Scientist: The target is a DUF5339 domain-containing protein from Gammaproteobacteria: MKPLLLSLLLLPAVAFANPTKMADDYCDTFKDISIKAYDTKEPAEKIAKDAVASLNAKKFDFAKLEATEAQFTEGTIEVVNSLRDAKAEIGSRAEFQEGLTQIVAACKIQLTSALEEQKK

The starting minibinder is: SKRKKRLAAILKRLLKPLERAWKIQMAASGSEEGSGFFTYMERLLDVLRKLLKELEKEEEEEE

A model of the two together, with the target as the first chain:
Amino acid sequence: MKPLLLSLLLLPAVAFANPTKMADDYCDTFKDISIKAYDTKEPAEKIAKDAVASLNAKKFDFAKLEATEAQFTEGTIEVVNSLRDAKAEIGSRAEFQEGLTQIVAACKIQLTSALEEQKK
Amino acid sequence: SKRKKRLAAILKRLLKPLERAWKIQMAASGSEEGSGFFTYMERLLDVLRKLLKELEKEEEEEE
């Protein structure tokens, strides 16, 4: 009887990270960033740092997106600033949430597809 | 219908700031066309533009 069965289970699980899980982690983080931008006055830099910390706690691998934490941080700051600049034009909180739900759903589908193509 | 027109208007208003933010990020990073990171962003924008166009098209055909 060999411990190899346990080792095999551990190795394949790590090697076959689920593209759907990665897409969910990223796109749900984008959702949270957008909600914080609309709902709060938190500094954009803090929102970005918290988003990075959240993704790191989930073991998110920015290199799979061919990106760095710095690029994600700067992009998040731009998303927060741009949403806040346009808040009056976006409309009510209900309208914001309705549109954001559609964008997040599209994010998950598109990113899962892209990660599946990249996996090879 | 008025529901599809409302959704299209909401998406159009929300996409403007997001598209601007993503284009600024793409330009600032100096990434080449077809890089993995910016391929994800362009594909997402394309999907959202198509959805908006389909919502607007269905509204026109119903009228």
């Amino acid at each position: 009887m060999k411990p190899l069965l346990l080792s095999l289970l551990l190795l394949p699980a790590v090697a076959f990270a689920n593209p759907t899980k990665m897409a969910d982690d990223y796109c749900d983080t984008f959702k949270d960033i957008s909600i914080k931008a609309y709902d709060t006055k938190e500094p954009a830099e803090k929102i970005a740092k918290d988003a990075v910390a959240s993704l790191n706690a989930k073991k998110f691998d920015f290199a799979k997106l061919e990106a760095t934490e710095a690029q994600f941080t700067e992009g998040t700051i731009e998303v927060v600033n741009s949403l806040r600049d346009a808040k009056a034009e976006i409309g009510s909180r209900a309208e914001f949430q309705e549109g954001l739900t559609q964008i997040v759903a599209a994010c998950k589908i598109q990113l899962t597809s892209a990660l599946e193509e990249q996996k090879k | 219908s008025k529901r599809k027109k409302r959704l299209a208007a909401i998406l159009k208003r929300l996409l403007k700031p997001l598209e601007r933010a993503w284009k600024i990020q793409m330009a600032a990073s100096g990434s080449e066309e077809g890089s993995g990171f910016f391929t994800y962003m362009e594909r997402l924008l394309d999907v959202l533009r198509k959805l908006l166009k389909e919502l607007e098209k269905e509204e026109e055909e119903e009228e």

Colleague: Every structure and binding effect we discuss is a computational prediction, not a measurement.

Scientist: Would phenylalanine in place of the binder's Leu14, with histidine in place of Tyr40, mature affinity?

Colleague: No, predicted affinity erodes. Phe14 trades the target's Ile90 for Leu83, while His40 gives up target Leu65 and Ala114 for Tyr26. Binder Arg43 also loses its salt bridge. Either edit could be responsible, and the starting design remains our template.

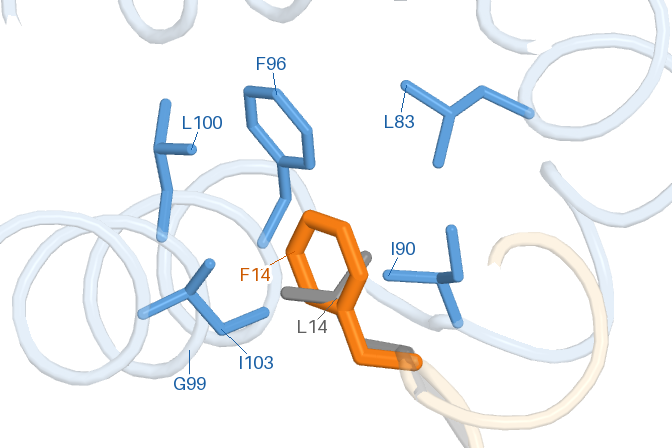
Phenylalanine (orange) in place of Leu14 (gray), with target residues including Leu83, Ile90 and Phe96 in blue. Dashes in these pictures mark polar contacts in a single prediction; a bond that most other predictions lack is treated as absent in the text.

Scientist: Is phenylalanine in place of Tyr40 worth pursuing?

Colleague: Not on this template; predicted binding is about unchanged. The ring leaves target Leu65 and Ala114 for Tyr26, Cys107 and Gln110, apparently an even exchange.

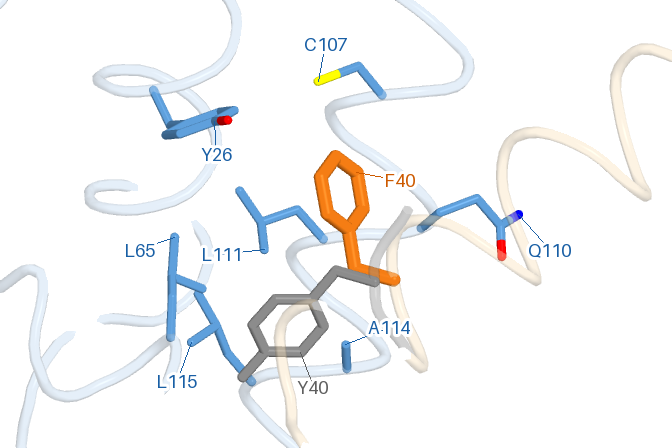
Phenylalanine in place of Tyr40, with target Tyr26, Leu65 and Cys107.

Scientist: True or false: with valines in place of Pro17 and Tyr40, binding falls below the template's.

Colleague: True, it is predicted to fall far below. Pro17 normally rests against target Ser82, Leu83 and Ala86, and Tyr40 against Leu65, Leu111 and Ala114. This design cannot be placed reliably, so its contacts are unknown.

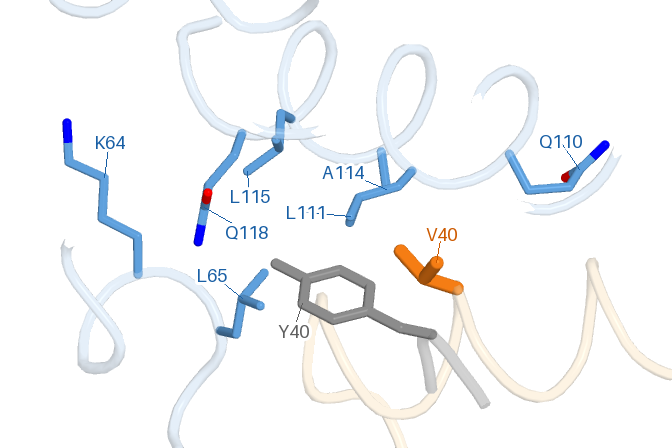
Valine in place of Tyr40, with target Leu65, Leu111 and Ala114.

Scientist: Would isoleucine in place of Pro17, alone, mature affinity?

Colleague: No, predicted affinity drops sharply, again without a dependable bound arrangement. Compact proline may fit the target helix around Ser82 better than a branched side chain does.

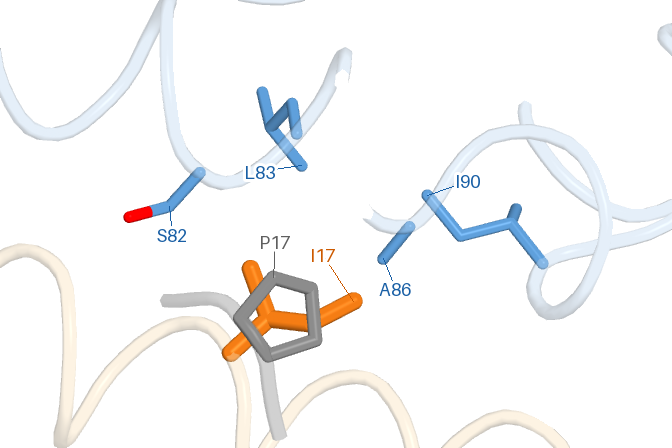
Isoleucine in place of Pro17, overlaid on the template's pose beside target Ser82, Leu83 and Ala86.

Scientist: Is leucine in place of Gly36, with tyrosine in place of Phe37, worth pursuing?

Colleague: Yes, it is predicted to bind better and becomes the template. Both positions, in the second helix, keep their backbone hydrogen bonds. Where glycine has no side chain, leucine reaches target Leu65, Glu66, Ala114 and Leu115. Tyr37 adds contact with target Tyr26, to which binder Tyr40 now hydrogen-bonds. Covering more nonpolar surface probably helps, though neither edit is isolated.

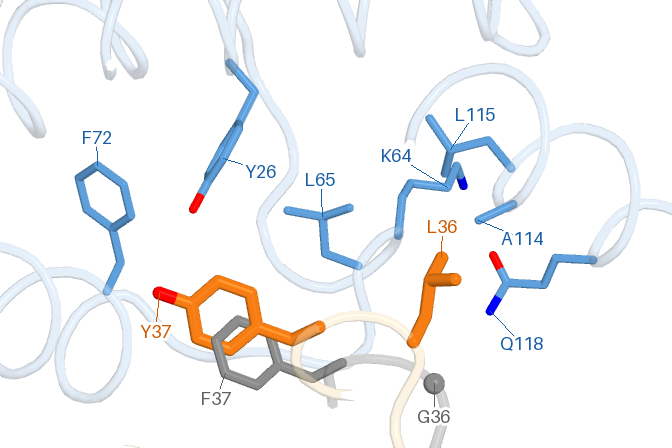
Leucine in place of Gly36 and tyrosine in place of Phe37, with target Tyr26, Leu65 and Leu115.

Scientist: True or false: isoleucine in place of Arg13, with phenylalanine in place of Tyr40, weakens binding.

Colleague: True, modelled binding weakens. Isoleucine cannot make arginine's salt bridge to target Glu95 or its hydrogen bonds to the backbone of Glu89 and Ile90. Phe40 lacks the hydroxyl that bonds to target Tyr26. Either loss may matter.

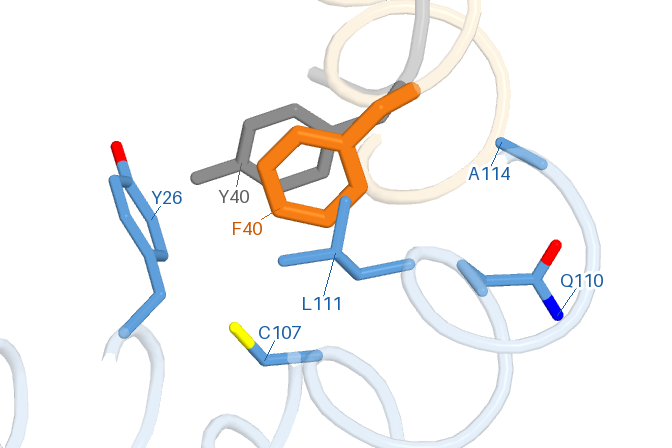
Phenylalanine in place of Tyr40, with target Tyr26, Gln110 and Leu111.

Scientist: Would isoleucine in place of Pro17, plus leucine in place of Met41, mature affinity?

Colleague: No, computed affinity erodes. Ile17 keeps proline's partners and adds target Ile90, but binder Arg13 loses its salt bridge, perhaps displaced by the extra bulk. Leu41 gives up methionine's faint contact with target Tyr26.

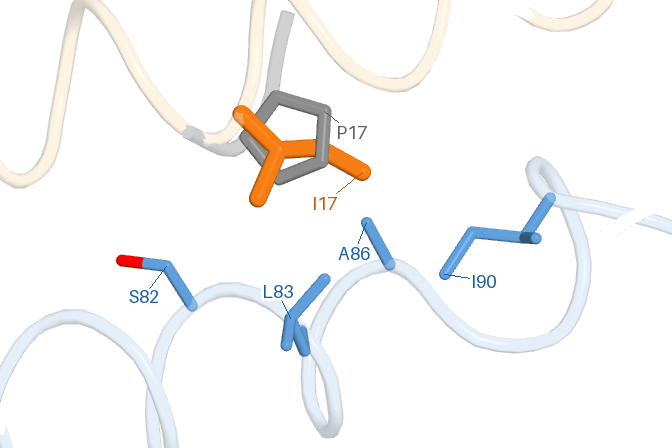
Isoleucine in place of Pro17, with target Ser82, Ala86 and Ile90.

Scientist: Is isoleucine in place of Leu15, with phenylalanine in place of Leu44, worth pursuing?

Colleague: No, it is expected to bind worse. Target Ile103 gains contact with Phe44 and loses a marginal one with binder position 15. Binder Tyr40's hydrogen bond to target Tyr26 disappears, so losses elsewhere may outweigh the ring's gain.

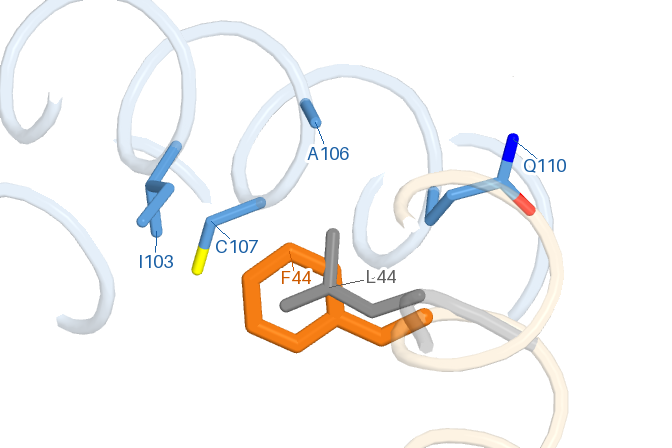
Phenylalanine in place of Leu44, with target Ile103, Ala106 and Cys107.

Scientist: True or false: isoleucine in place of Pro17, with tryptophan in place of Leu44, weakens binding.

Colleague: True, predicted binding is weaker. Tryptophan adds target Phe30 and Ile103, hydrogen-bonding to the latter's backbone. Ile17 again reaches target Ile90 while binder Arg13 loses its salt bridge. Its poor showing alone makes isoleucine the likelier cause.

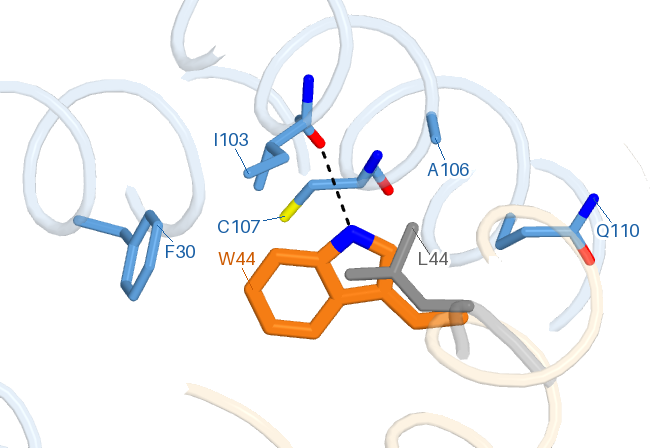
Tryptophan in place of Leu44, with target Phe30 and Ile103.

Scientist: Would valine in place of Trp22, with asparagine in place of Arg43, mature affinity?

Colleague: No, modelled affinity declines. Val22 no longer reaches target Phe30. Asn43 merely grazes target Gln110, giving up the Glu117 salt bridge, Ser113 hydrogen bond and Ala114 contact. Both replacements seem too short.

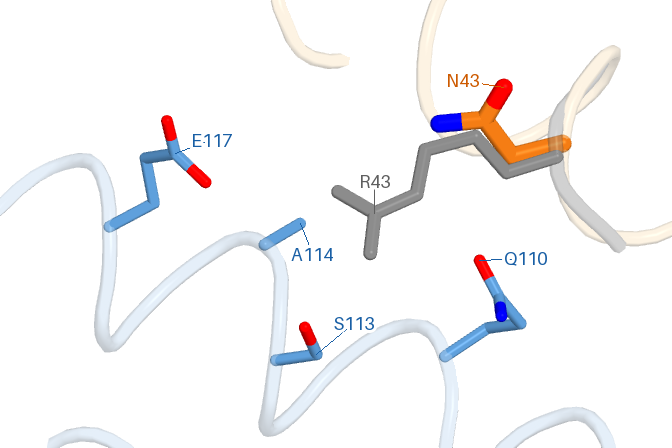
Asparagine in place of Arg43, with target Gln110, Ser113 and Glu117.

Scientist: Is glutamine in place of Arg6, with tryptophan in place of Leu44, worth pursuing?

Colleague: Not for binding, which is predicted to stay about level, so the template stands. Trp44 again engages target Phe30 and Ile103, while neutral Gln6 loses the salt bridge to target Glu98 and binder Leu36 sheds some packing. These effects may cancel.

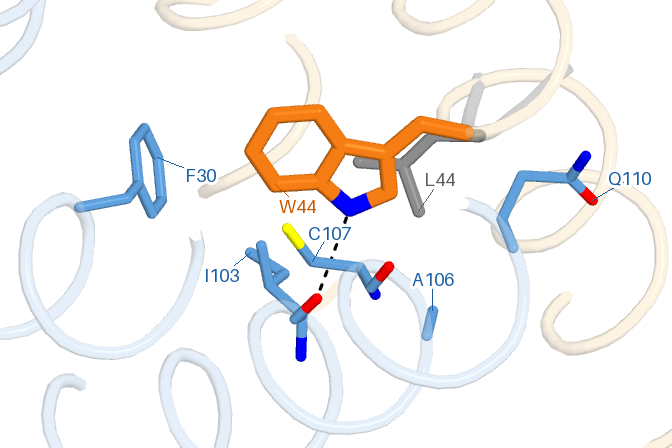
Tryptophan in place of Leu44, with target Phe30, Ile103 and Cys107.

Scientist: True or false: lysine in place of Leu15, with glutamate in place of Leu36, weakens binding.

Colleague: True, and the predicted loss is large. Lys15 finds no stable partner. Glu36 loses its backbone hydrogen bond and the target's Leu65, Ala114 and Leu115, touching only Glu66. A negative charge probably suits neither that nonpolar patch nor the neighbouring acid.

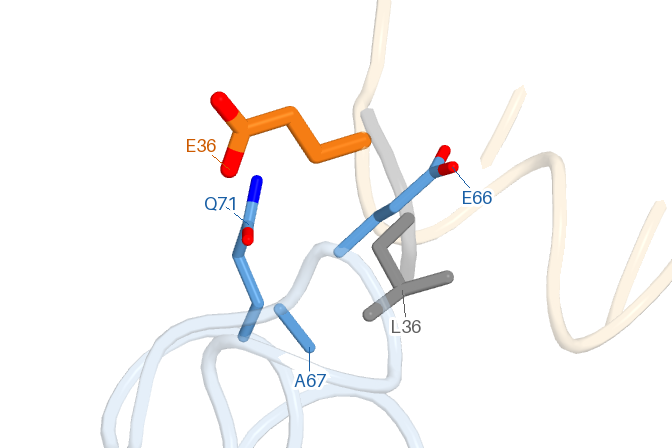
Glutamate in place of Leu36, with the old binder overlaid on the new pose near target Glu66, Ala67 and Gln71.

Scientist: Would phenylalanine in place of Arg43, with tyrosine in place of Leu44, mature affinity?

Colleague: No, predicted affinity erodes. Phe43 only brushes target Gln110 and cannot replace arginine's bonds to Ser113 and Glu117, a plausible cost. Tyr44 swaps target Ala106 for Ile103.

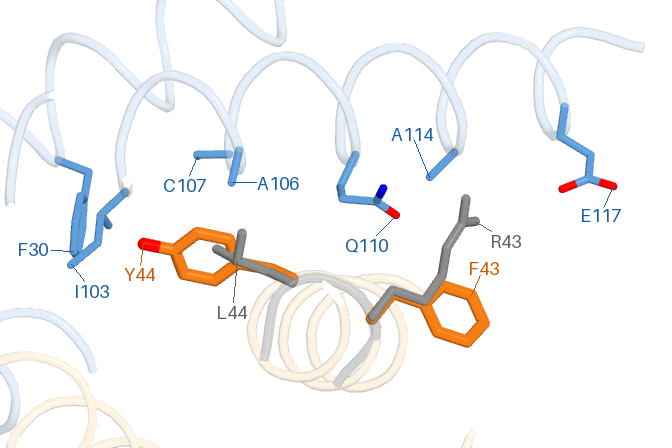
Phenylalanine in place of Arg43 and tyrosine in place of Leu44, with target Ile103, Gln110 and Glu117.

Scientist: Is proline in place of Ile24 worth pursuing?

Colleague: No, computed binding is worse. Contact with target Glu78 disappears, and proline, lacking a backbone amide hydrogen, may also distort this part of the binder's first helix.

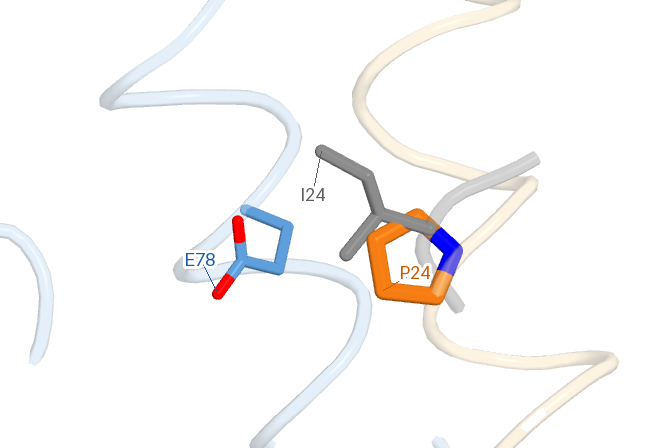
Proline in place of Ile24, with target Glu78.

Scientist: True or false: tryptophan in place of Leu44, with alanine in place of Val47, weakens binding.

Colleague: False; it is predicted to bind better and becomes the template. Trp44 keeps target Ala106 and Cys107 while adding Phe30, Ile103 and the backbone hydrogen bond. Ala47 retains target Gln110. Since the earlier Trp44 designs bring no gain, a smaller neighbour may help accommodate the ring, though neither edit appears alone. The hydrogen bond to target Tyr26 also passes from binder Tyr40 to Tyr37.

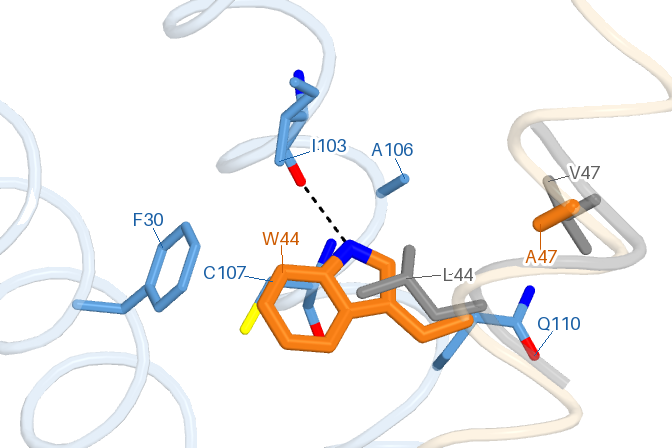
Tryptophan in place of Leu44 and alanine in place of Val47, with target Phe30, Ile103 and Gln110.

Scientist: Would phenylalanine in place of Tyr40 mature this template's affinity?

Colleague: Yes, predicted affinity improves, making this the template. The ring keeps target Tyr26, Gln110 and Leu111 and adds Cys107. With binder Tyr37 now bonding to Tyr26, removing a spare hydroxyl may allow snugger packing. Context evidently matters, since the same edit is neutral in the starting design.

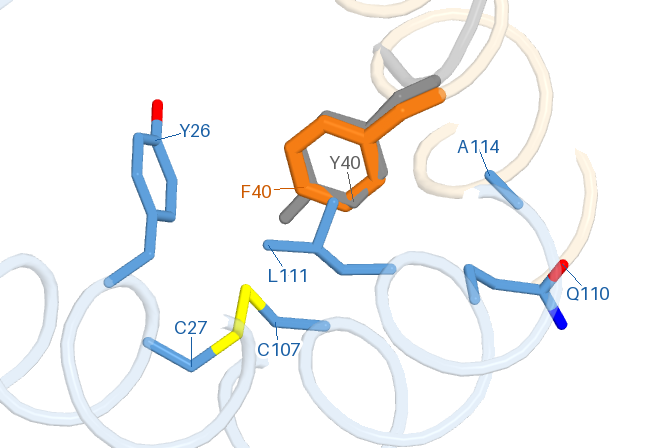
Phenylalanine in place of Tyr40, with target Tyr26, Cys107 and Leu111.

Scientist: Is lysine in place of Arg20, with isoleucine in place of Ala21, worth pursuing?

Colleague: No, it is expected to bind far worse. Lys20 exchanges a hydrogen bond to target Ser82 for a salt bridge with Glu78. Ile21 touches target Glu78 and Val79, as alanine does. Those contacts hardly explain the drop, but binder Arg13, Pro17 and Leu18 all lose interactions, suggesting that added bulk shifts the helix.

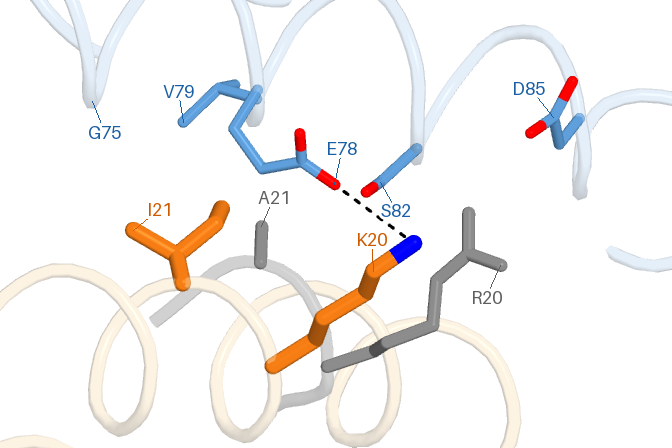
Lysine in place of Arg20 and isoleucine in place of Ala21, with target Glu78, Val79 and Ser82.

Scientist: True or false: isoleucine in place of Arg13, with phenylalanine in place of Leu14, weakens binding.

Colleague: True, modelled binding weakens. Ile13 still touches the target's loop at Glu89 and Ile90, but without arginine's hydrogen bonds or salt bridge. Phe14 leaves target Ile90 and Gly99 for Phe30, Ser34, Leu83 and Leu100. Touching more residues need not mean fitting better.

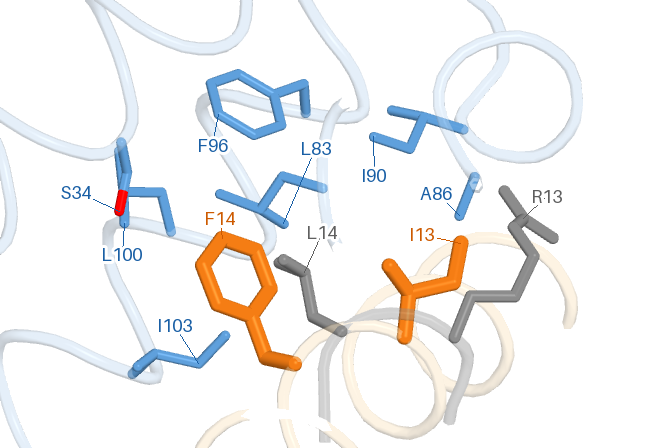
Isoleucine in place of Arg13 and phenylalanine in place of Leu14, with the old binder overlaid on the new pose near target Ile90 and Phe96.

Scientist: Would glutamine in place of Arg6, with threonine in place of Phe38, mature affinity?

Colleague: No, predicted affinity stays roughly flat, and the template stands. Position 38 has no lasting target contact either way. Gln6 loses the salt bridge to target Glu98, which therefore seems dispensable.

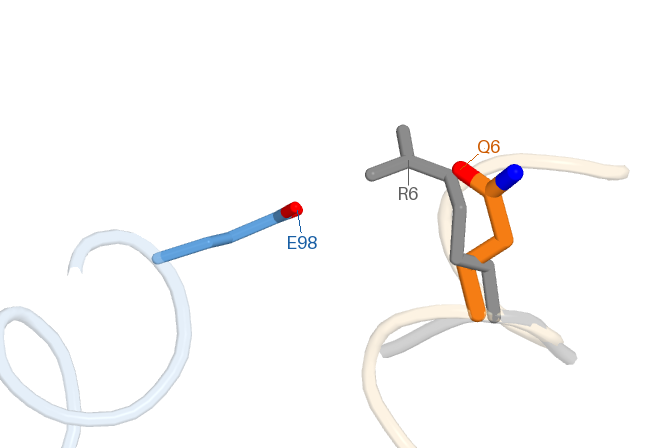
Glutamine in place of Arg6, with target Glu98.

Scientist: Which design is best overall?

Colleague: The one carrying Leu36, Tyr37, Phe40, Trp44 and Ala47, predicted to bind far better than the start, with a confidently modelled interface: SKRKKRLAAILKRLLKPLERAWKIQMAASGSEEGSLYFTFMERWLDALRKLLKELEKEEEEEE

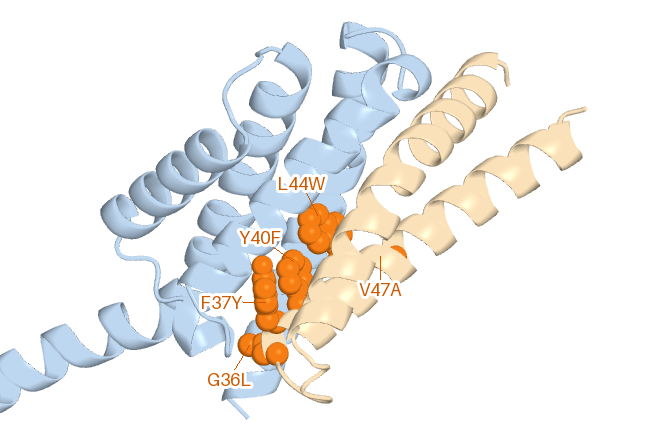
The final complex, with the target pale blue, the binder pale orange and side chains that differ from the start as orange spheres.

Scientist: What does this target want from a binder?

Colleague: The predictions favor two helices presenting a nonpolar face edged with polar bonds. On the binder's first helix, they favor Arg13 for target Glu95 and the nearby loop, leucines at 14 and 18 around target Ile103, Trp22 against target Phe30, and compact residues at 17 and 21.

On the second, they favor nonpolar Leu36 by target Leu65, Tyr37 bonding to target Tyr26, and a plain aromatic ring at 40 once that bond is supplied. Positive Arg43 pairs with target Glu117, and large Trp44, accompanied by small Ala47, spans target Phe30, Ile103 and Cys107.

They argue against isoleucine at binder position 17 and proline at 24. Less certainly, because those edits come in pairs, they also discourage bulk at 14 or 21, negative charge at 36, and giving up the arginines at 13 and 43.